# Designing an antibody Fv against a Streptomyces cysteine-rich CPCC domain-containing protein

Target sequence: MENSTETACRICGYDDSDALFDEYGVPQYVICPCCGNESGLGDDSVSQVRELRGLWVATGAPWAEPGMRPDDWDVLRQLTAVPPQWR

Starting Fv, numbered sequentially along each chain: VH: QVQLQESGPGLVKPSETLSLTCTVSGGFSSLAYWSWIRQPPGKGLEWIGYIFPSGSTNYNPSLKSRVTISVDTAKNQFSLNLNSVTAADTAVYYCARDNKPGFLSSNHGFIIDVWGQGTPVTVSS VL: DIVMTQSPLSLPVTPGEPASMSCRSSQSLLYNNIVNLLDWYLQKPGQSPQLLIYLAKLRASGVSDRFSGSGSGTNFTLKISRVEAEDVGVYYCMQSVETPLTFGPGTKVDIK

A model of the two together, with the target as the first chain:
Amino acid sequence: MENSTETACRICGYDDSDALFDEYGVPQYVICPCCGNESGLGDDSVSQVRELRGLWVATGAPWAEPGMRPDDWDVLRQLTAVPPQWR
Amino acid sequence: QVQLQESGPGLVKPSETLSLTCTVSGGFSSLAYWSWIRQPPGKGLEWIGYIFPSGSTNYNPSLKSRVTISVDTAKNQFSLNLNSVTAADTAVYYCARDNKPGFLSSNHGFIIDVWGQGTPVTVSS
Amino acid sequence: DIVMTQSPLSLPVTPGEPASMSCRSSQSLLYNNIVNLLDWYLQKPGQSPQLLIYLAKLRASGVSDRFSGSGSGTNFTLKISRVEAEDVGVYYCMQSVETPLTFGPGTKVDIK
């Protein structure tokens, strides 16, 4: 049973403090504005998370909401924010 | 947790307008697409169309002349109007949420990840 | 419109045994040479459809690993490694390469 709320995207590490999984591990079905991943769609296994991340990076790491991308954004720096258990 | 609930009349007379509303709880994301799908009795699924919260719509060409999908973001609702109905429009109508992976373009890759319970509509005199 | 076909239309199964069904499309569903825009849905008796597999091979959250999807281009397969009674229902494939989004006619899975 998960003991803390998750706010970091399992795919890209984007974190705006919105709950993606609650304190019981229940997905909130939130769409990440960075990579477009929906919490609870297919991100409950490390192998699928890695495949989804690979698809995102291979297509140029486009933002789902481009207006939210910082001017100095860098995908390699973004990936350092991915929670260790989902790398 | 996102949930969708259809509401509207279950019986509509021929030539009239079918009007349904979908109420969304648990988050009305501005990044999601909101769609209607129908299923005639004993038959398969037919996509009717979707609306993006900015107001952009896309409709099945087979229904485009008769269908309007609209959204009310203040009420977390989106709606279906289908004009000039006939017996052929008798079906279970589902509202649904579509996710589109961020690595796909705006016109491709719709995944219907949340479905409403469905509401049966009969078109009869 | 992209036409989706499925075979078999009726699939009697025995609990504990494997099952397999196929889906074909009139056009390639391979997008950008990296991903197939083909999803599988299960409609259990009396229920709305639920997502099982997306992008041809990824399982939706909570879907048993008994389900696996494969295929590319115009030919796709859904497999159940060990059928359970709860797997009864109609399995639909759907393409999202272009609108209108189109479903196959369904494979009805029933216990023998």
């Amino acid at each position: 049973m998960e003991n803390s709320t998750e706010t970091a995207c399992r795919i890209c590490g984007y974190d705006d403090s919105d709950a993606l999984f609650d304190e019981y591990g229940v997905p909130q079905y939130v769409i990440c504005p960075c990579c477009g991943n929906e919490s609870g769609l297919g991100d409950d296994s490390v192998s699928q998370v890695r495949e989804l991340r690979g698809l995102w990076v291979a297509t140029g790491a486009p933002w789902a909401e481009p207006g939210m991308r910082p001017d100095d954004w860098d995908v390699l720096r973004q990936l350092t924010a991915v929670p260790p258990q989902w790398r | 947790q996102v949930q969708l609930q259809e509401s509207g009349p279950g019986l509509v007379k021929p030539s009239e307008t079918l009007s349904l509303t979908c109420t969304v709880s648990g988050g009305f994301s501005s990044l999601a697409y909101w769609s209607w799908i129908r299923q005639p009795p004993g038959k398969g699924l037919e996509w009717i169309g979707y609306i993006f919260p900015s107001g952009s719509t896309n409709y099945n060409p087979s229904l485009k002349s008769r269908v309007t999908i609209s959204v009310d973001t203040a009420k977390n609702q989106f709606s279906l109007n289908l004009n000039s109905v006939t017996a052929a429009d008798t079906a279970v109508y589902y509202c649904a949420r579509d996710n589109k992976p961020g690595f796909l373009s705006s016109n491709h890759g719709f995944i219907i990840d949340v479905w409403g319970q469905g509401t049966p509509v009969t078109v009869s005199s | 419109d992209i036409v989706m076909t499925q075979s078999p239309l009726s699939l009697p199964v025995t609990p504990g045994e494997p099952a397999s069904m196929s889906c074909r499309s009139s056009q390639s569903l391979l997008y950008n040479n990296i991903v197939n825009l083909l999803d599988w849905y299960l409609q259990k008796p009396g229920q709305s459809p639920q997502l099982l597999i997306y992008l041809a091979k990824l399982r939706a959250s909570g879907v048993s690993d008994r389900f696996s999807g494969s295929g590319s281009g115009t030919n796709f397969t859904l497999k159940i490694s060990r059928v359970e009674a709860e797997d009864v229902g109609v399995y639909y494939c759907m393409q999202s390469v272009e609108t209108p989004l189109t479903f196959g006619p369904g494979t009805k899975v029933d216990i023998k």

All complexes here are computer models, and every binding outcome is predicted from them rather than measured.

## 1. Light S61Q

How does light S61Q in CDR-L2 compare with the parent sequence, the best design so far?

Result: Predicted affinity decreases, so serine stays. S61 hydrogen-bonds to target D44, and its backbone pairs with that of target L41. Glutamine rests against target P27, G40 and D44 but loses both bonds. A new bond from light Y54 to the target L41 backbone apparently cannot compensate.

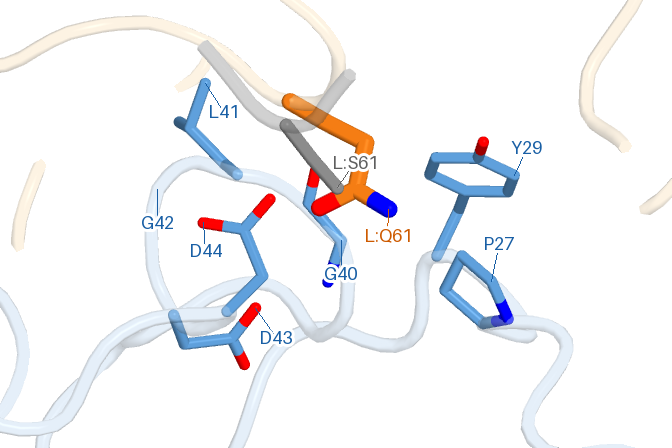
Light S61Q near target P27, G40, L41 and D44, with the old side chain gray, the new one orange and target residues blue. These views use one predicted model apiece and draw its polar contacts as dashes; the description keeps to bonds found in a majority of the models.

## 2. Heavy F103I + light I34F + light K57Y

What happens when these three loop mutations come together?

Result: The variant ranks far lower and is dropped. In the parent, heavy F103 lies against target L55, W56 and T59, light I34 grazes L55 and T59, and light K57 forms a salt bridge with target E51. The variant cannot be placed reliably, leaving its contacts and each mutation's share unknown.

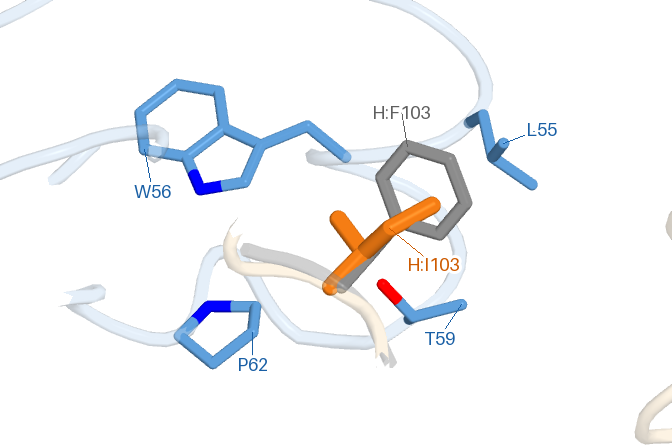
Heavy F103I beside target L55, W56, T59 and P62.

## 3. Light R59Q

Does light R59Q in CDR-L2 alter predicted binding?

Result: The variant is predicted to bind more weakly, and arginine stays. Both residues bond to target Q48 through their own backbone. Nearby, however, light S61 loses its backbone bond with target L41, suggesting an indirect effect on the loop.

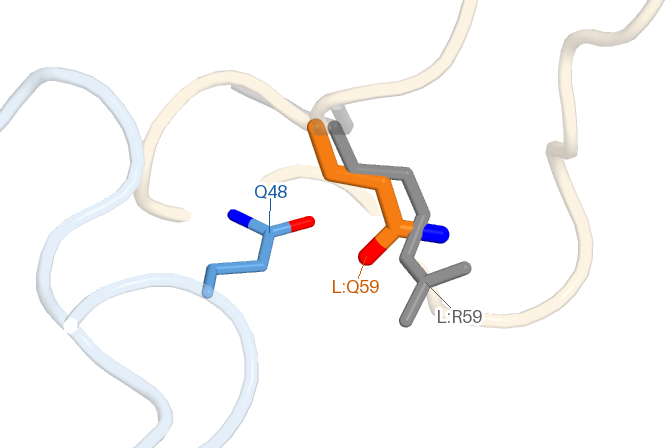
Light R59Q beside target Q48.

## 4. Heavy D113S

What does heavy D113S do in CDR-H3?

Result: Predicted affinity increases, and this variant becomes the parent sequence. Aspartate placed a negative charge near the acidic target E38, whereas neutral serine hydrogen-bonds to it. Replacing repulsion with a bond probably explains the gain. Heavy R97 also gains contact with target I31.

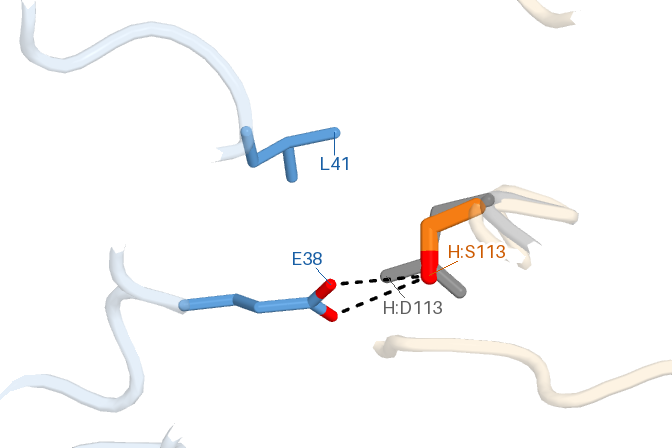
Heavy D113S with target E38 and L41.

## 5. Heavy N99F

How does an aromatic ring fare in CDR-H3 with heavy N99F?

Result: The mutation is computed to be unfavorable and is discarded. Asparagine lies against target E38, while phenylalanine also reaches target G36, N37 and L41. Despite the wider contact, a bulky nonpolar ring may be a poor neighbor for the glutamate's charge.

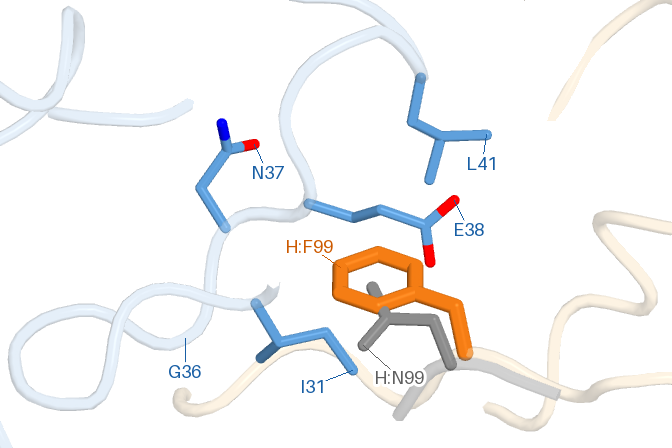
Heavy N99F among target G36, N37, E38 and L41.

## 6. Light A60I

Does the larger side chain of light A60I matter in CDR-L2?

Result: The variant ranks about level with the parent, which is retained. Alanine only brushes target L41, and isoleucine settles against it. Heavy N99 trades packing for a hydrogen bond with target E38, while heavy R97 loses contact with target I31. These shifts may cancel out.

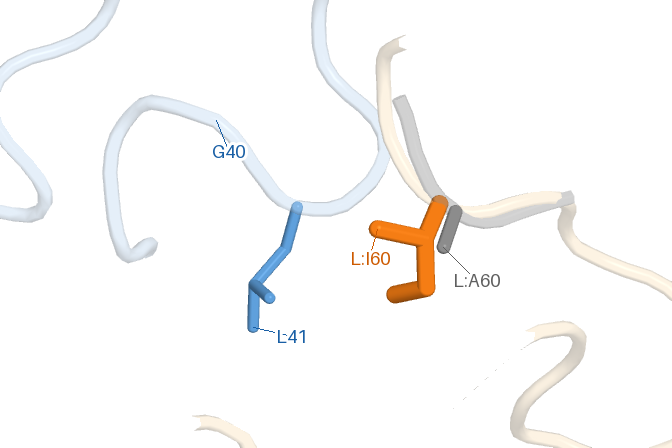
Light A60I next to target G40 and L41.

## 7. Heavy S29D + light Y54M + light L58R

What follows from these mutations in CDR-H1, the light framework and CDR-L2?

Result: The variant is expected to be a much weaker binder and is dropped. Heavy D29 bonds to the backbone of target I31, which serine only grazed. Light R58 adds a salt bridge with target E51 and a bond to the target Q48 backbone. Light M54 keeps tyrosine's contact with target L41 but not G42.

Target L41 also loses its contact with heavy I111 and its backbone bond with light S61, although heavy S113 now touches it and S61 pairs with target G40. This rearrangement may outweigh the new bonds, but no single mutation can be blamed.

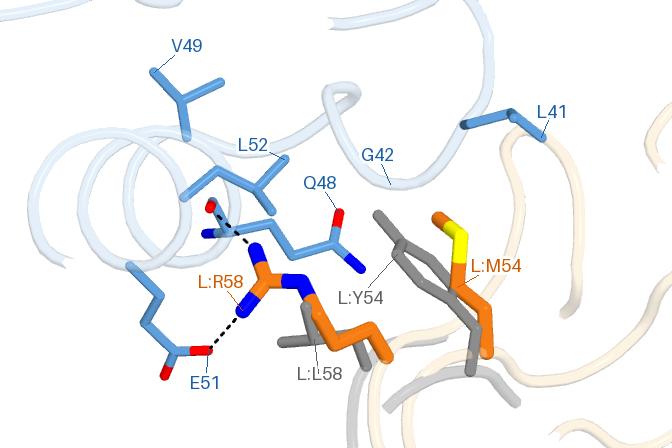
Light L58R + light Y54M with target L41, G42, Q48, E51 and L52.

## 8. Heavy N99S

How does the smaller polar residue of heavy N99S compare?

Result: Predicted affinity is essentially unchanged, so asparagine stays. Serine keeps the contact with target E38 and adds a hydrogen bond to it, while light V35 meets target L55. Either small polar side chain seems acceptable here.

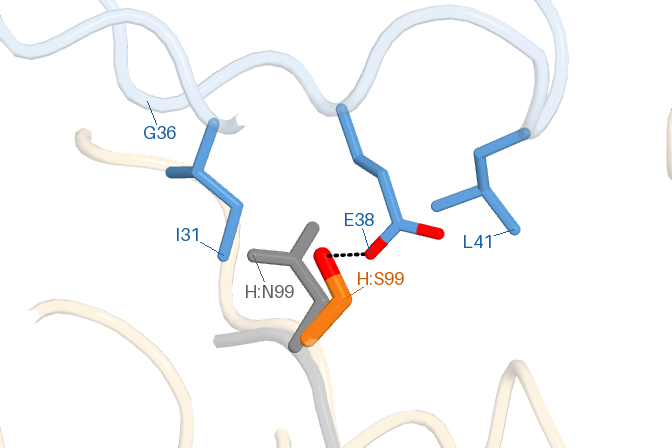
Heavy N99S near target G36, E38 and L41.

## 9. Heavy L31V + light Y54R + light S61E

What is the combined effect of these three mutations?

Result: The combination is computed to be highly unfavorable and is discarded. In the parent, heavy L31 touches target I31, P33 and E65, while light Y54 and S61 hold the target's G40–G42 stretch. Modeling yields no trustworthy arrangement for the variant, so the cause is uncertain.

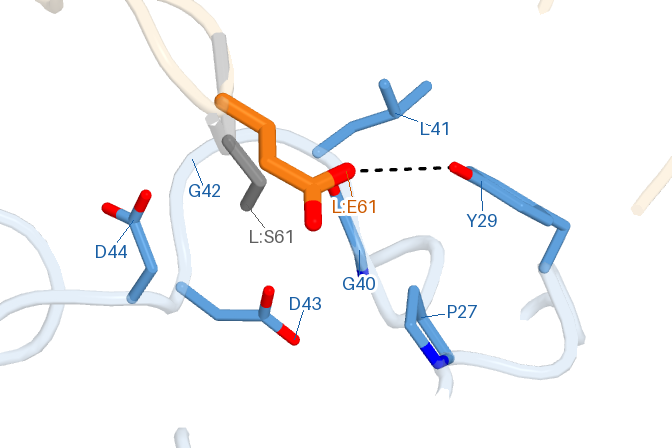
Light S61E near target G40, L41, D43 and D44.

## 10. Heavy R97K + heavy N99G + light K57V

How do these mutations facing the target's glutamates fare?

Result: The variant ranks lower, and the parent stands. Heavy K97 preserves arginine's salt bridge with target E38 and bond to the target Y29 backbone, but loses contact with target I31. Heavy G99 hardly reaches E38, and light V57 cannot form the salt bridge with target E51. Together these losses may outweigh new contacts of light V35 and L58 with target L55 and E51, respectively.

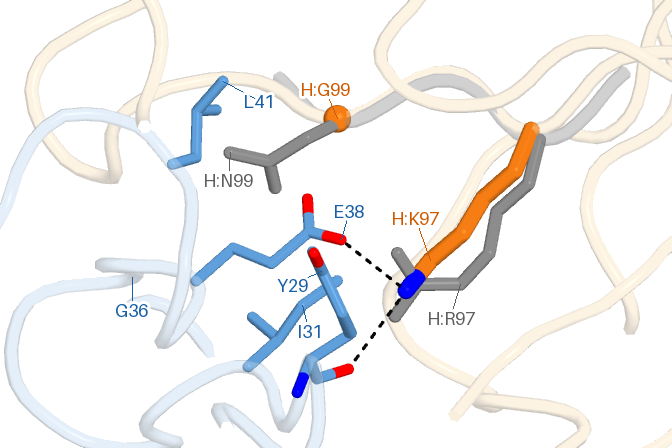
Heavy R97K + heavy N99G with target Y29, I31 and E38.

## 11. Heavy N99R

What does a positive charge do with heavy N99R?

Result: Predicted affinity decreases, and asparagine remains. Arginine adds a salt bridge with target E38, a bond to the target G36 backbone and contact with target L41. Light Y54 gains a bond to the L41 backbone, but light S61 loses its own. Given the phenylalanine and serine variants, large side chains seem unsuitable here even when their charge matches.

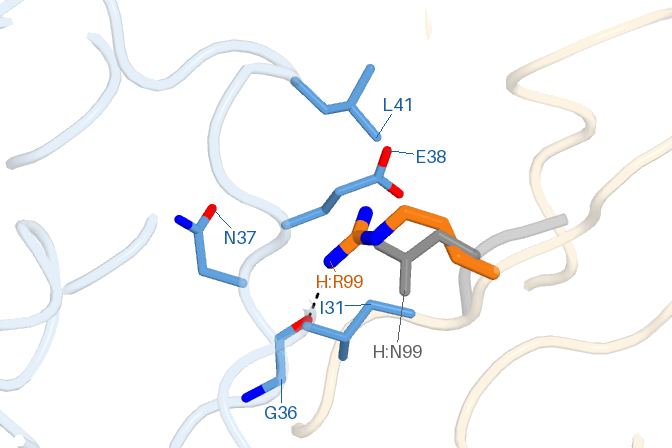
Heavy N99R among target G36, E38 and L41.

## 12. Light L58F

How does light L58F in CDR-L2 compare with the parent?

Result: The variant is predicted to bind more tightly and becomes the parent sequence. Leucine touched target Q48 and L52, and phenylalanine extends that contact to E51 and L55. The broad ring probably covers this helix face more fully.

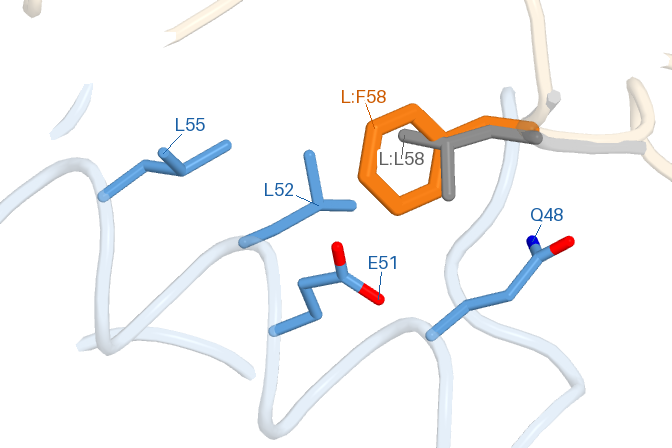
Light L58F against target Q48, E51, L52 and L55.

## 13. Heavy F103N

What happens when heavy F103N makes this CDR-H3 position polar?

Result: A weaker binder is expected, so phenylalanine stays. Asparagine leaves target L55, W56 and T59 for P62, W63 and A64, bonding to the W63 backbone. Light I34 gains contact with target A58, but light F58 loses target L55. Uncovering the largely hydrophobic helix patch probably costs more than the bond returns.

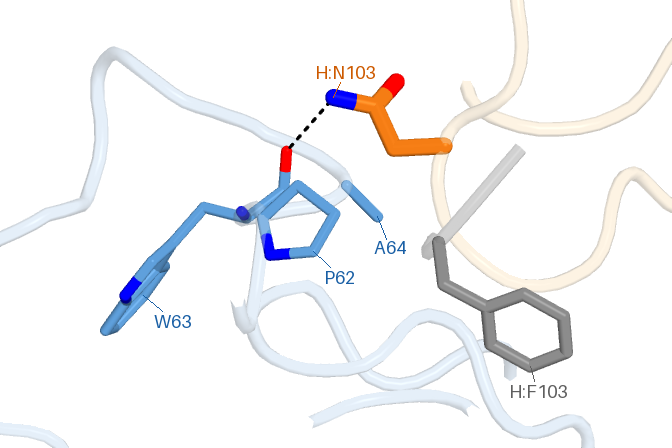
Heavy F103N near target P62, W63 and A64, with the old binder laid onto the new pose.

## 14. Heavy L31Y

What does heavy L31Y change in CDR-H1?

Result: Predicted affinity decreases sharply, and leucine is kept. Both side chains touch target I31, P33 and E65, while light S61 swaps a bond to the target G40 backbone for one to target D44. These contacts do not explain so large a drop.

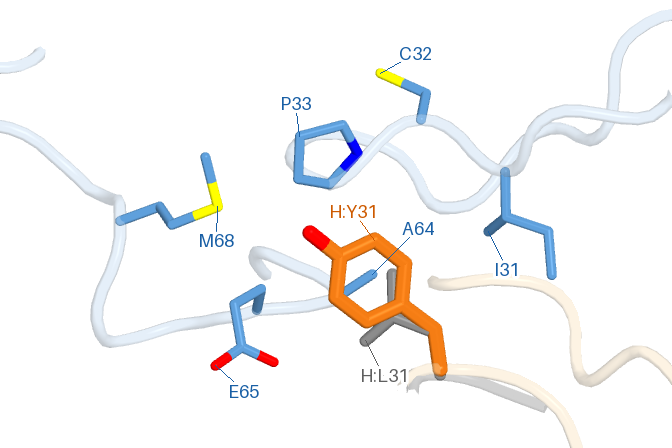
Heavy L31Y beside target I31, P33 and E65.

## 15. Heavy F103Q + heavy S113I + light R59I

How do these CDR-H3 and CDR-L2 mutations fare together?

Result: They are computed to be unfavorable and are not kept. Heavy Q103 retains target T59 but loses L55 and W56. Heavy I113 touches target L41 instead of bonding to E38, while light I59 preserves the backbone bond to target Q48. Among other shifts, heavy G102 loses its backbone bond with target C35. Any of these losses could contribute.

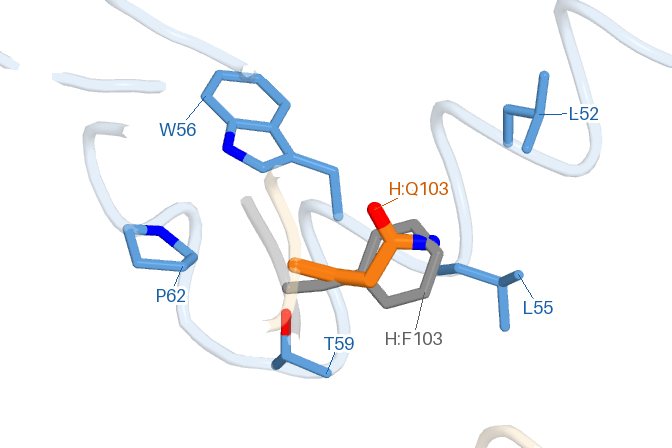
Heavy F103Q near target L55, W56 and T59.

## 16. Light S61K

What is the effect of a lysine with light S61K?

Result: The variant ranks lower, so serine stays. Lysine touches target P27 and G40 but gives up serine's bonds to the target G40 and L41 backbones, although light Y54 gains one to target G42. As with glutamine, a long side chain seems to prevent close backbone pairing.

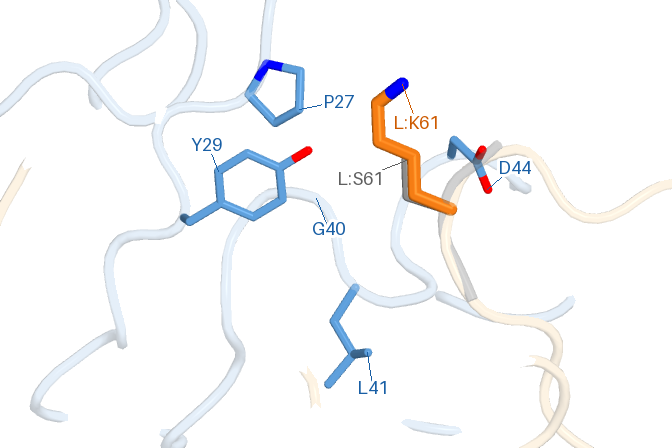
Light S61K near target P27, G40 and L41.

## 17. Heavy D98E + heavy P101F + heavy G102A

What do these three CDR-H3 mutations do together?

Result: Predicted affinity increases, and all three are carried forward. Heavy P101 only skimmed target C35 and G36, whereas F101 nestles against N37, L41 and L52. Heavy A102 keeps glycine's backbone bond with target C35 and adds packing against C35, P62, W63 and A64. Heavy position 98 has no lasting target contact before or after.

Light F58 loses target L55, but the added nonpolar contact plausibly outweighs this. None of the three mutations is tested alone.

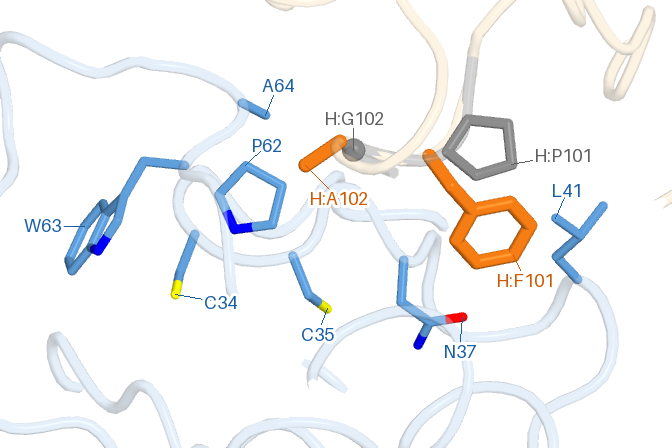
Heavy G102A + heavy P101F with target C35, N37, L41, P62, W63 and A64.

## The final design

Variant 17 is the best overall, carrying heavy D98E + P101F + G102A + D113S and light L58F. It ranks far higher than the starting design, and its interface is predicted with confidence.

Final sequence: VH: QVQLQESGPGLVKPSETLSLTCTVSGGFSSLAYWSWIRQPPGKGLEWIGYIFPSGSTNYNPSLKSRVTISVDTAKNQFSLNLNSVTAADTAVYYCARENKFAFLSSNHGFIISVWGQGTPVTVSS VL: DIVMTQSPLSLPVTPGEPASMSCRSSQSLLYNNIVNLLDWYLQKPGQSPQLLIYLAKFRASGVSDRFSGSGSGTNFTLKISRVEAEDVGVYYCMQSVETPLTFGPGTKVDIK

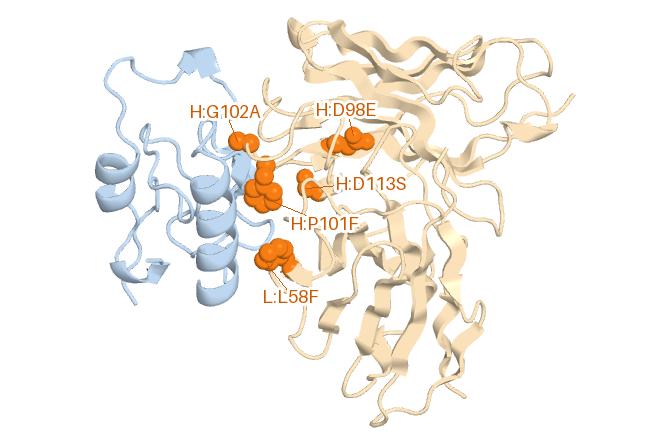
The final complex, with the target pale blue, the binder pale orange and side chains that differ from the start as orange spheres.

## What this target wants from a binder

The predictions favor hydrophobic cover for the target's Q48–T59 helix, supplied by phenylalanines at light 58 and heavy 103. Heavy F101 and A102, supported only as part of a combined change, extend that cover to target L41, C35 and P62–A64. Heavy L31 is preferred over tyrosine beside target I31 and P33.

Around target E38, the favored set is heavy R97 for the salt bridge, neutral serine at heavy 113, and asparagine or serine at heavy 99. Light K57 pairs with target E51, though it is never mutated alone. The target's G40–D44 loop appears to need small, hydrogen-bonding light S61 with light R59 nearby, while light Y54 and heavy I111 rest against target L41.

The models argue against an acidic residue at heavy 113, bulk at heavy 99, long side chains at light 61 and polar replacements at heavy 103. Added salt bridges or contacts do not ensure a predicted gain, particularly when the backbone bond between light S61 and target L41 is lost.